Mutating an antibody Fv against a ubiquinone-binding protein

The target is a ubiquinone-binding protein from Alphaproteobacteria: MPRIRVSETLPFSAMQIYDLVIDVEKYPQFLPWCVKARAWDQQPGQFLAELTVSFKGLRESFQTLDVVVPGKKVEINLKSGPFQYLVSTWIFTENNGTTSVDFFIDFKFDSRMKEMIMGPVFSQVSKQMIGAFRKRAQALYGQGGR

The starting Fv, and first lead, is: VH: EVKLEESGGGLVQPGGSMKLSCAASGFSKNDNQRDWVRQSPEKGLEWVAEIESKDPDDAIHYAESVKGRFTVSRDDSKSSVYLQMNSLRAEDTGIYYCSGLVFLYWGQGTLVTVSA VL: QVVLTQSPGIMSASPGEKVTITCSASSSVDFIYWFQQKPGTSPKLWIYSTSKLASGVPARFRGSGSGTSYSLTISRMEAEDAATYYCQQRLEDPPTFGGGTKLEIK

The predicted pose of the binder on its target:
């Protein structure tokens, strides 16, 4: 039911931000809600990923098929997990040394109980997603183009 | 059926001690996050303490008003959480609820009266 | 910590009347939760994520708001709606509750 779309212009190249988004196994280093992440079965333009999220020690894991266009798009499609559905996209548009980042997610947990516990937190984290990657990019790349 | 049951309340003098229990039944193994919340006419509902699901260790948090005086513990073999209350004050009087899965489920509450 | 101020503290409504209860936060929060409590019982989650009804909650209830201003609305009061309603925030630690609104039937 939550459908979230956020956009922000970041002072980094599209490839710089794209590289952070697809480096899924690094997510636990900078996303506090993510306690485990792995990626496997890399093929041209796609890979499988699994994230384990934690809220107050309550853990949920889900798997996705990530379909990518380097520096332009990441599509995230649910393969398994506690969701009736989950779909998410990242779109990157570079203009004169900065990048417009558009993040979209639409999800629904598969039980009313999990929706009541985890839904609001997952929505809050999703709204802050671009900001989390901005902070990571600043730590790794500096002040972006400066 | 999911159920939380508190016990151990009663009358106690200021400066005294009391231990509350919260027994859980019907929860999945990993669904053992709990909160203690108390209620009084003067302050309404007031969060007291939390114990997170073990991951990998217990993380326990306290309200400033009870820090140093109250201690939360867990016994997984009994599916139970406890609230040890020491140095009790009149303002600790109230109904103490055990709540689970981030305030989704609540027990019936147990009355604690701190009075001389 | 975030202070939630509910208004009114107590009110009465006749059957069929529209009821609005407000919850004001001392700083911006993204979500508010509402609990219903009847005398002699524990609180029950009533509205979560600002506007979503918990299981079994009648459709005459509505939650709304954003930022620092939130409300619970009953479109047509019924006798069974008489209860105390509490708002709650969990964005900032510690979680905090409003002071409650006692709703009585006339």
């Amino acid at each position: 039911m939550p459908r979230i779309r956020v956009s922000e212009t970041l002072p980094f190249s599209a490839m710089q931000i794209y590289d952070l988004v697809i480096d899924v196994e690094k997510y636990p280093q900078f996303l506090p809600w993510c306690v485990k992440a792995r990626a496997w079965d890399q093929q041209p333009g796609q890979f499988l990923a699994e994230l384990t999220v934690s809220f107050k020690g309550l853990r949920e894991s889900f798997q996705t098929l990530d379909v990518v266009v380097p520096g332009k798009k990441v599509e995230i499609n649910l393969k398994s997990g506690p969701f009736q559905y989950l779909v998410s996209t990242w779109i990157f548009t570079e203009n004169n040394g900065t990048t417009s980042v558009d993040f979209f997610i639409d999800f629904k947990f598969d039980s009313r109980m999990k929706e009541m516990i985890m839904g609001p937190v997952f929505s809050q984290v999703s709204k802050q997603m671009i900001g989390a990657f901005r902070k990571r990019a600043q730590a790794l790349y500096g002040q972006g183009g400066r | 059926e999911v159920k939380l049951e508190e016990s151990g309340g009663g009358l106690v003098q200021p400066g005294g001690s009391m231990k509350l229990s919260c027994a859980a039944s019907g929860f999945s193994k990993n669904d053992n996050q709990r909160d203690w919340v108390r209620q009084s006419p003067e302050k309404g509902l007031e969060w007291v303490a939390e114990i997170e699901s073990k991951d990998p260790d217990d993380a326990i948090h306290y309200a400033e008003s009870v820090k140093g005086r109250f201690t939360v513990s867990r016994d997984d073999s009994k599916s139970s959480v406890y609230l040890q209350m020491n140095s009790l004050r009149a303002e600790d009087t109230g109904i103490y609820y055990c709540s689970g899965l981030v305030f989704l489920y609540w027990g019936q509450g147990t009355l604690v009266t701190v009075s001389a | 910590q975030v202070v939630l101020t509910q208004s009114p503290g107590i009110m009465s409504a006749s059957p069929g009347e529209k009821v609005t209860i407000t919850c004001s936060a001392s700083s911006s929060v993204d979500f508010i939760y509402w609990f219903q409590q009847k005398p002699g019982t524990s609180p029950k989650l009533w509205i979560y994520s600002t506007s979503k009804l918990a299981s079994g909650v009648p459709a005459r209830f509505r939650g709304s708001g954003s930022g620092t201003s939130y409300s619970l609305t009953i479109s047509r009061m019924e006798a069974e709606d008489a209860a105390t309603y509490y708002c709650q925030q969990r964005l900032e630690d510690p979680p905090t509750f409003g002071g409650g609104t006692k709703l009585e039937i006339k």

Numbering is sequential along each chain. Binder residues are marked HC (heavy chain) or LC (light chain), and unmarked residues are the target's. The site combines a strand-and-loop segment around Phe55 to Arg59 with a helical stretch from Arg112 to Lys127. All structures and binding outcomes here are computed, not measured.

Problem: HC Ser53 in CDR-H2 shares a backbone hydrogen bond with Lys56 and touches Gly57, while LC Leu53 in CDR-L2 makes a backbone hydrogen bond to Arg112. What does HC Ser53Ala + LC Leu53Arg do?

Solution: Predicted affinity increases, and this variant becomes the current lead. Both hydrogen bonds persist, and HC Ala53 also reaches Leu58. That nonpolar contact may help, though neither mutation is tested alone.

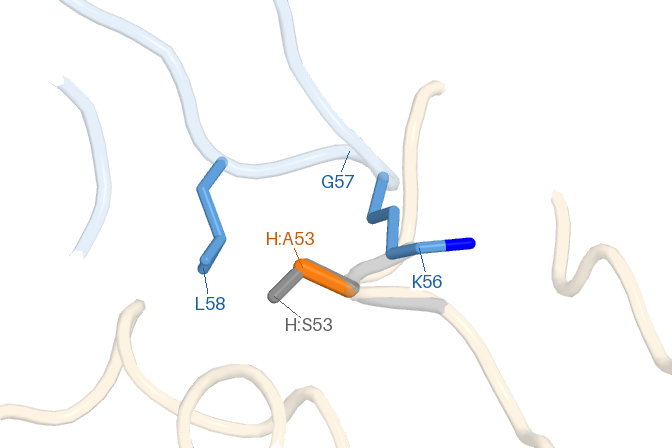
HC Ser53Ala beside target Lys56, Gly57 and Leu58, with the old side chain gray, the new one orange and the target's residues blue. Here and below, any dashes link polar atoms that lie close in one sampled model; some don't hold up in repeat predictions, and the text doesn't count them.

Problem: HC Asp55 forms a salt bridge with Arg59 and a hydrogen bond to Ser54. Framework residue LC Tyr48 lies against Glu115 and Met116, hydrogen bonding to the former. How does HC Asp55Asn + LC Tyr48Ala fare?

Solution: It is a far poorer predicted binder and is dropped. No reliable pose emerges, but removing both a paired charge and an aromatic ring plausibly weakens both halves of the interface.

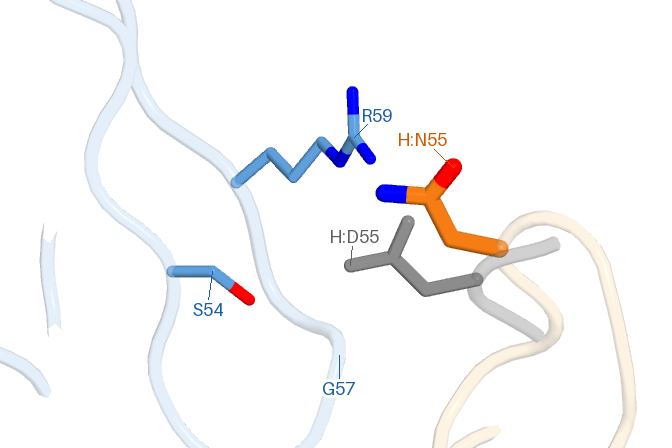
HC Asp55Asn, overlaid on the earlier pose, near target Ser54, Gly57 and Arg59.

Problem: HC Glu52 rests against Lys56, and LC Arg53 has the backbone bond to Arg112. What follows from HC Glu52Asp + LC Arg53Glu?

Solution: Predicted affinity decreases sharply, so the lead stands. The variant cannot be placed with confidence, leaving it unclear whether the shorter acid or the charge reversal matters more.

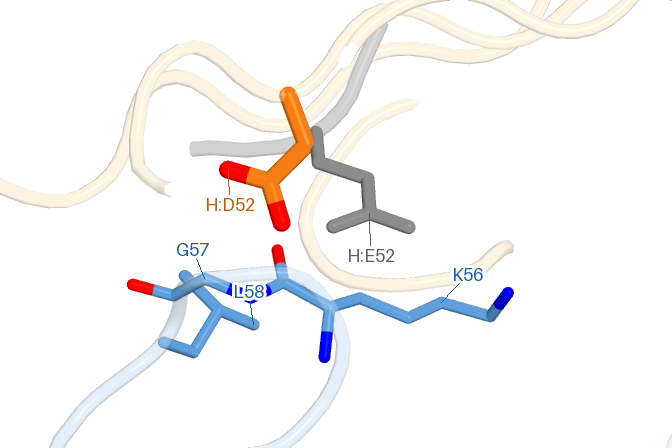
HC Glu52Asp, overlaid on the earlier pose, near target Lys56, Gly57 and Leu58.

Problem: HC Tyr105 grazes Met113, and LC Lys52 only brushes Pro2 and Glu115. What is the effect of HC Tyr105Met + LC Lys52Trp?

Solution: The variant is much less likely to bind, by the model, and is set aside. It has no dependable pose, and the faint original contacts do not explain so large a loss.

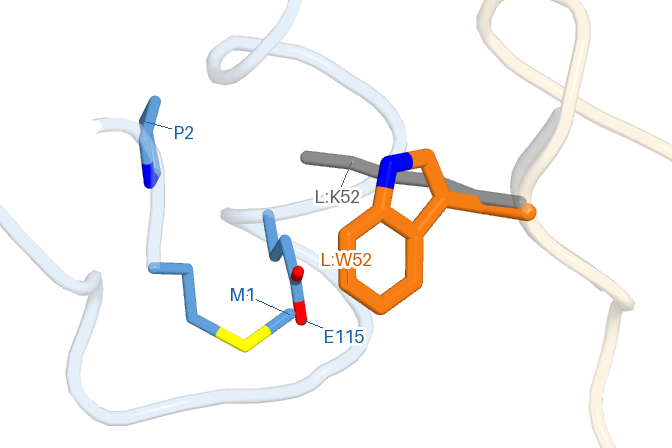
LC Lys52Trp, overlaid on the earlier pose, near target Met1, Pro2 and Glu115.

Problem: HC Val102 in CDR-H3 sits against Phe55 and Lys56. What does HC Val102Glu do?

Solution: It is predicted to destabilize the complex severely and is not kept. The new geometry is uncertain, but burying a carboxylate beside Phe55 probably costs more than pairing with Lys56 could repay.

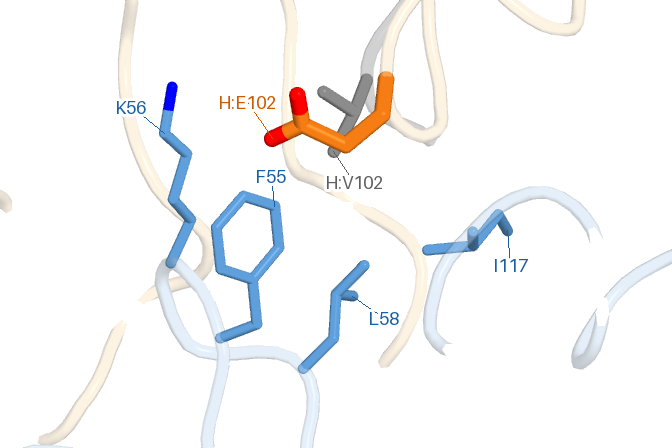
HC Val102Glu among target Phe55, Lys56, Leu58 and Ile117.

Problem: Neither HC Pro56 in CDR-H2 nor LC Arg90 in CDR-L3 touches the target consistently. How does HC Pro56Lys + LC Arg90Trp compare with the current lead?

Solution: It is a better predicted binder and takes over as lead. LC Trp90 nestles against Phe55, Ile117, Pro120 and Val121, while HC Lys56 finds no lasting partner. The indole bridging both halves of the site is the likelier cause, although the pair is not separated.

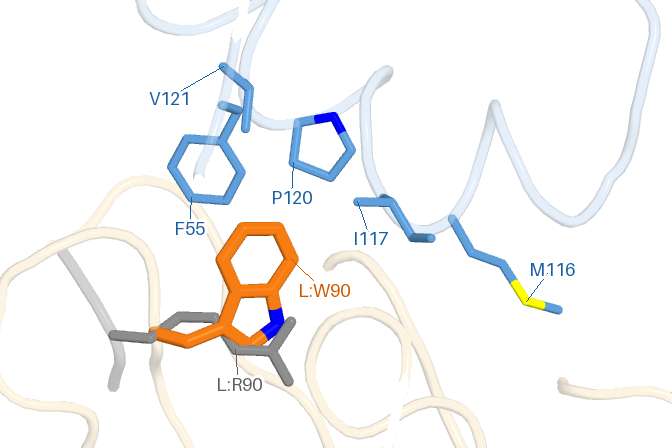
LC Arg90Trp with target Phe55, Met116, Ile117, Pro120 and Val121.

Problem: HC Ala53 bonds to the Lys56 backbone and touches Gly57 and Leu58, while LC Trp90 covers that hydrophobic patch. What happens with HC Ala53Asn + LC Trp90Gly?

Solution: Predicted affinity decreases greatly, and the lead is unchanged. HC Asn53 keeps the old contacts and adds a hydrogen bond to the Gly57 backbone, but LC Gly90 merely skims Phe55 and Lys56. The lost hydrophobic packing probably outweighs the added bond.

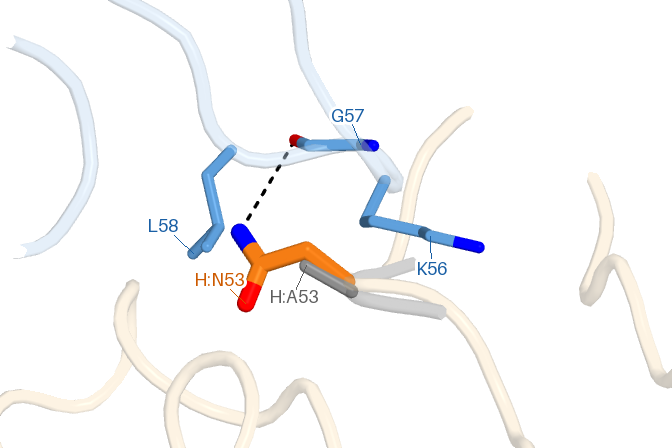
HC Ala53Asn beside target Lys56, Gly57 and Leu58.

Problem: LC Tyr33 in CDR-L1 hydrogen bonds to the Met116 backbone. What comes of LC Tyr33Arg?

Solution: This mutation is predicted to stabilize the complex and joins the current lead. Arginine keeps the bond, HC Leu104 trades Met113 for Ile117, and HC Val102 loses Lys56. A charged donor may suit the backbone carbonyl better, though the contacts do not settle the reason.

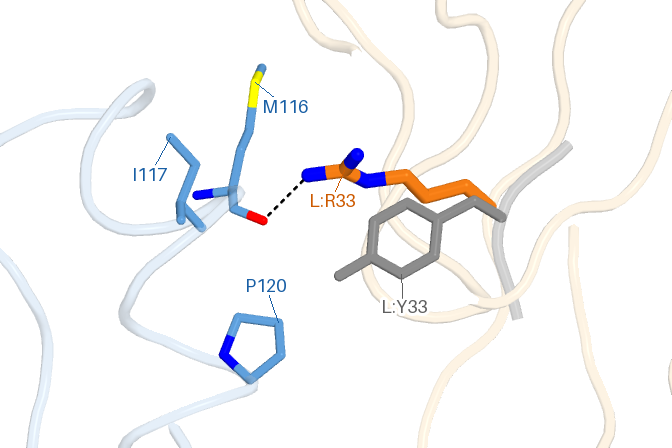
LC Tyr33Arg near target Met116, Ile117 and Pro120.

Problem: HC Asp31 in CDR-H1 makes only glancing contact with Leu58 and Met113. How does HC Asp31Gly fare?

Solution: By the model, it is far less likely to bind, so the aspartate stays. The pose shifts, and HC Gln33, HC Ala53 and HC Leu101 all lose Leu58. Glycine, which makes no steady contact itself, may loosen a loop that positions its neighbors.

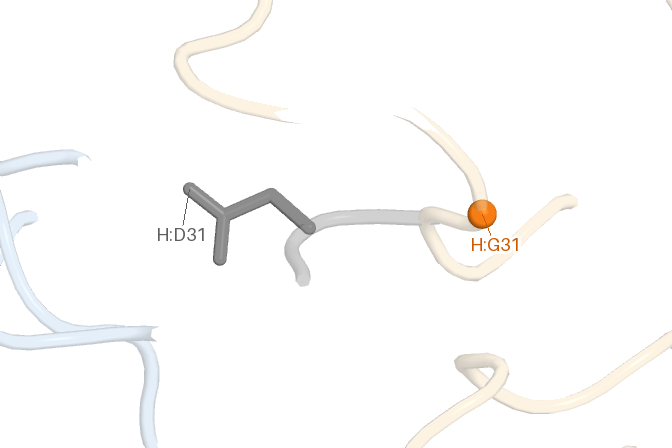
HC Asp31Gly, with the old binder overlaid on the new pose and no target residue near enough to draw.

Problem: HC Ala53 lies along Lys56, Gly57 and Leu58, and LC Leu91 meets Pro120, Val121 and Gln124. What does HC Ala53Glu + LC Leu91Trp do?

Solution: The result is a much poorer predicted binder, which is discarded. HC Glu53 loses the backbone bond and hardly reaches Gly57, while LC Trp91 retains only Val121. Either larger side chain may fit badly.

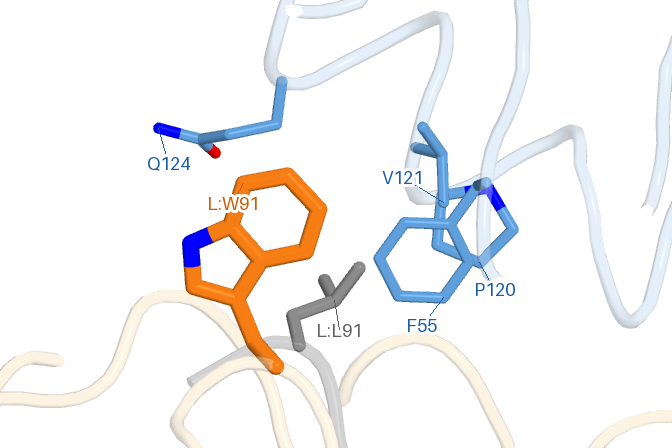
LC Leu91Trp with target Phe55, Pro120, Val121 and Gln124.

Problem: LC Arg33 bonds to the Met116 backbone, and LC Ser49 lightly touches Glu115 and Pro120. What follows from LC Arg33Met + LC Ser49Phe?

Solution: The pair is predicted to destabilize the complex strongly, and the lead holds. No trustworthy pose is found. Methionine's side chain cannot donate the hydrogen bond, and phenylalanine may crowd the helical stretch, so either could contribute.

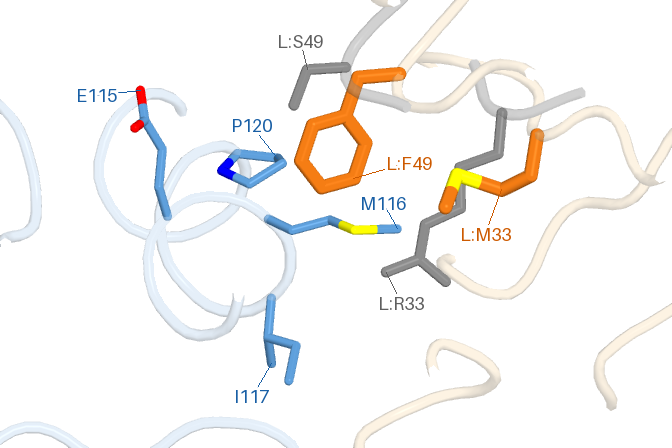
LC Arg33Met + LC Ser49Phe near target Glu115, Met116, Ile117 and Pro120.

Problem: HC Leu101 contacts Leu58, and LC Phe31 lies on Pro120 and Ser123. What is the effect of HC Leu101Ala + LC Phe31Trp?

Solution: Predicted affinity decreases steeply, and neither mutation is kept. HC Ala101 loses Leu58 and just grazes Met113 and Ile117, while LC Trp31 keeps Pro120 but not Ser123. Reduced packing at either position could be responsible.

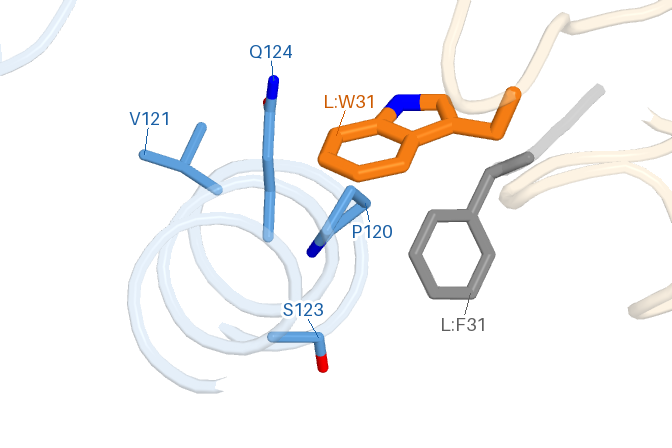
LC Phe31Trp beside target Pro120, Val121, Ser123 and Gln124.

Problem: LC Tyr48 presses against Glu115 and Met116. How does LC Tyr48Glu compare?

Solution: The model makes it much less likely to bind, so tyrosine remains. Its pose is unresolved, but glutamate presumably gives up the ring's packing and may repel Glu115. Lost packing would also fit the earlier variant with alanine here.

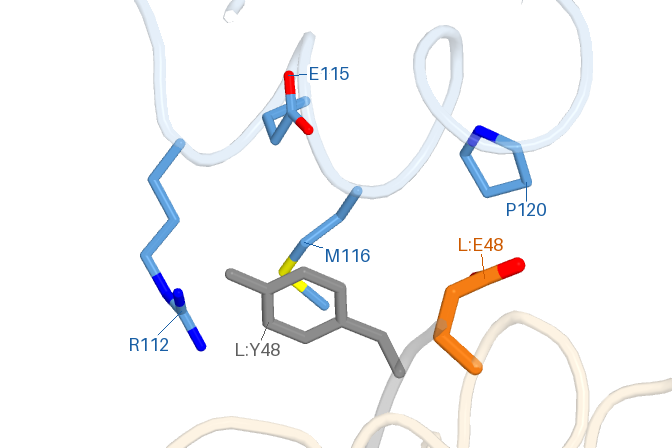
LC Tyr48Glu with target Arg112, Glu115, Met116 and Pro120.

Problem: HC Val102 now touches Phe55 and Ile117, and LC Arg33 bonds to the Met116 backbone. What happens with HC Val102Gly + LC Arg33Tyr?

Solution: This is a far poorer predicted binder and does not replace the lead. LC Tyr33 keeps the bond, but HC Gly102 makes only faint contacts. Lys56 gains a salt bridge to HC Asp35 while losing its packing with HC Glu50 and HC Glu52 and its bond to HC Ala53. Removing valine probably compounds the reversal of an earlier gain.

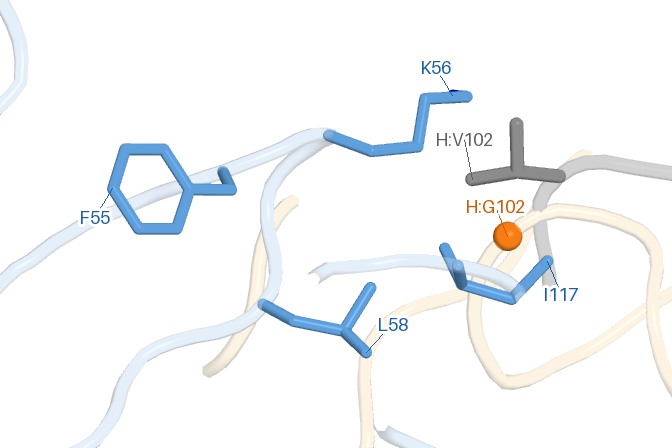
HC Val102Gly among target Phe55, Lys56, Leu58 and Ile117.

The best design overall carries HC Ser53Ala + HC Pro56Lys + LC Tyr33Arg + LC Leu53Arg + LC Arg90Trp. It has a confidently modelled interface and is a far better predicted binder than the start: VH: EVKLEESGGGLVQPGGSMKLSCAASGFSKNDNQRDWVRQSPEKGLEWVAEIEAKDKDDAIHYAESVKGRFTVSRDDSKSSVYLQMNSLRAEDTGIYYCSGLVFLYWGQGTLVTVSA VL: QVVLTQSPGIMSASPGEKVTITCSASSSVDFIRWFQQKPGTSPKLWIYSTSKRASGVPARFRGSGSGTSYSLTISRMEAEDAATYYCQQWLEDPPTFGGGTKLEIK

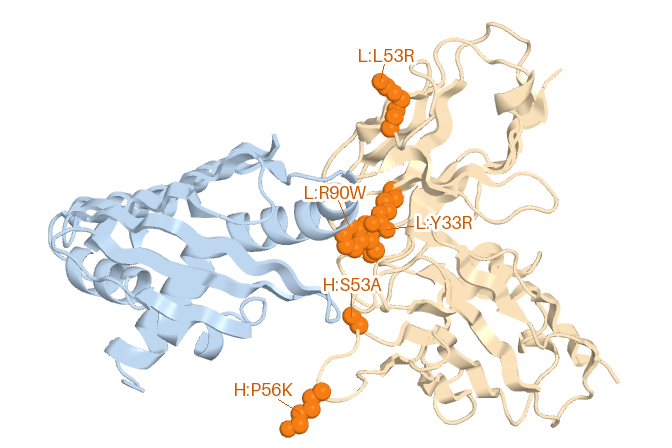
The final complex, with the target pale blue, the binder pale orange and side chains that differ from the start as orange spheres.

Against this target, the predictions favor a hydrophobic center. Tryptophan at LC 90 spans Phe55, Ile117, Pro120 and Val121, while aliphatic HC Leu101, HC Val102 and HC Leu104 together cover Phe55, Leu58, Met116 and Ile117. Along the helical stretch, they favor aromatic LC Tyr48 and LC Phe31, aliphatic LC Leu91, and arginine at LC 33 as a donor to the Met116 backbone.

Complementary charges surround that center: HC Glu50 and LC Asp93 pair with Lys56, HC Asp55 with Arg59, and LC Lys52 with Glu115. A small residue at HC 53 appears to suit the backbone bond to Lys56. The clearest things to avoid are glutamate at HC 102 or LC 48 and glycine at HC 31. Paired mutations also argue, less directly, against trimming the hydrophobic side chains or adding bulk at LC 31, LC 49, LC 52 and LC 91.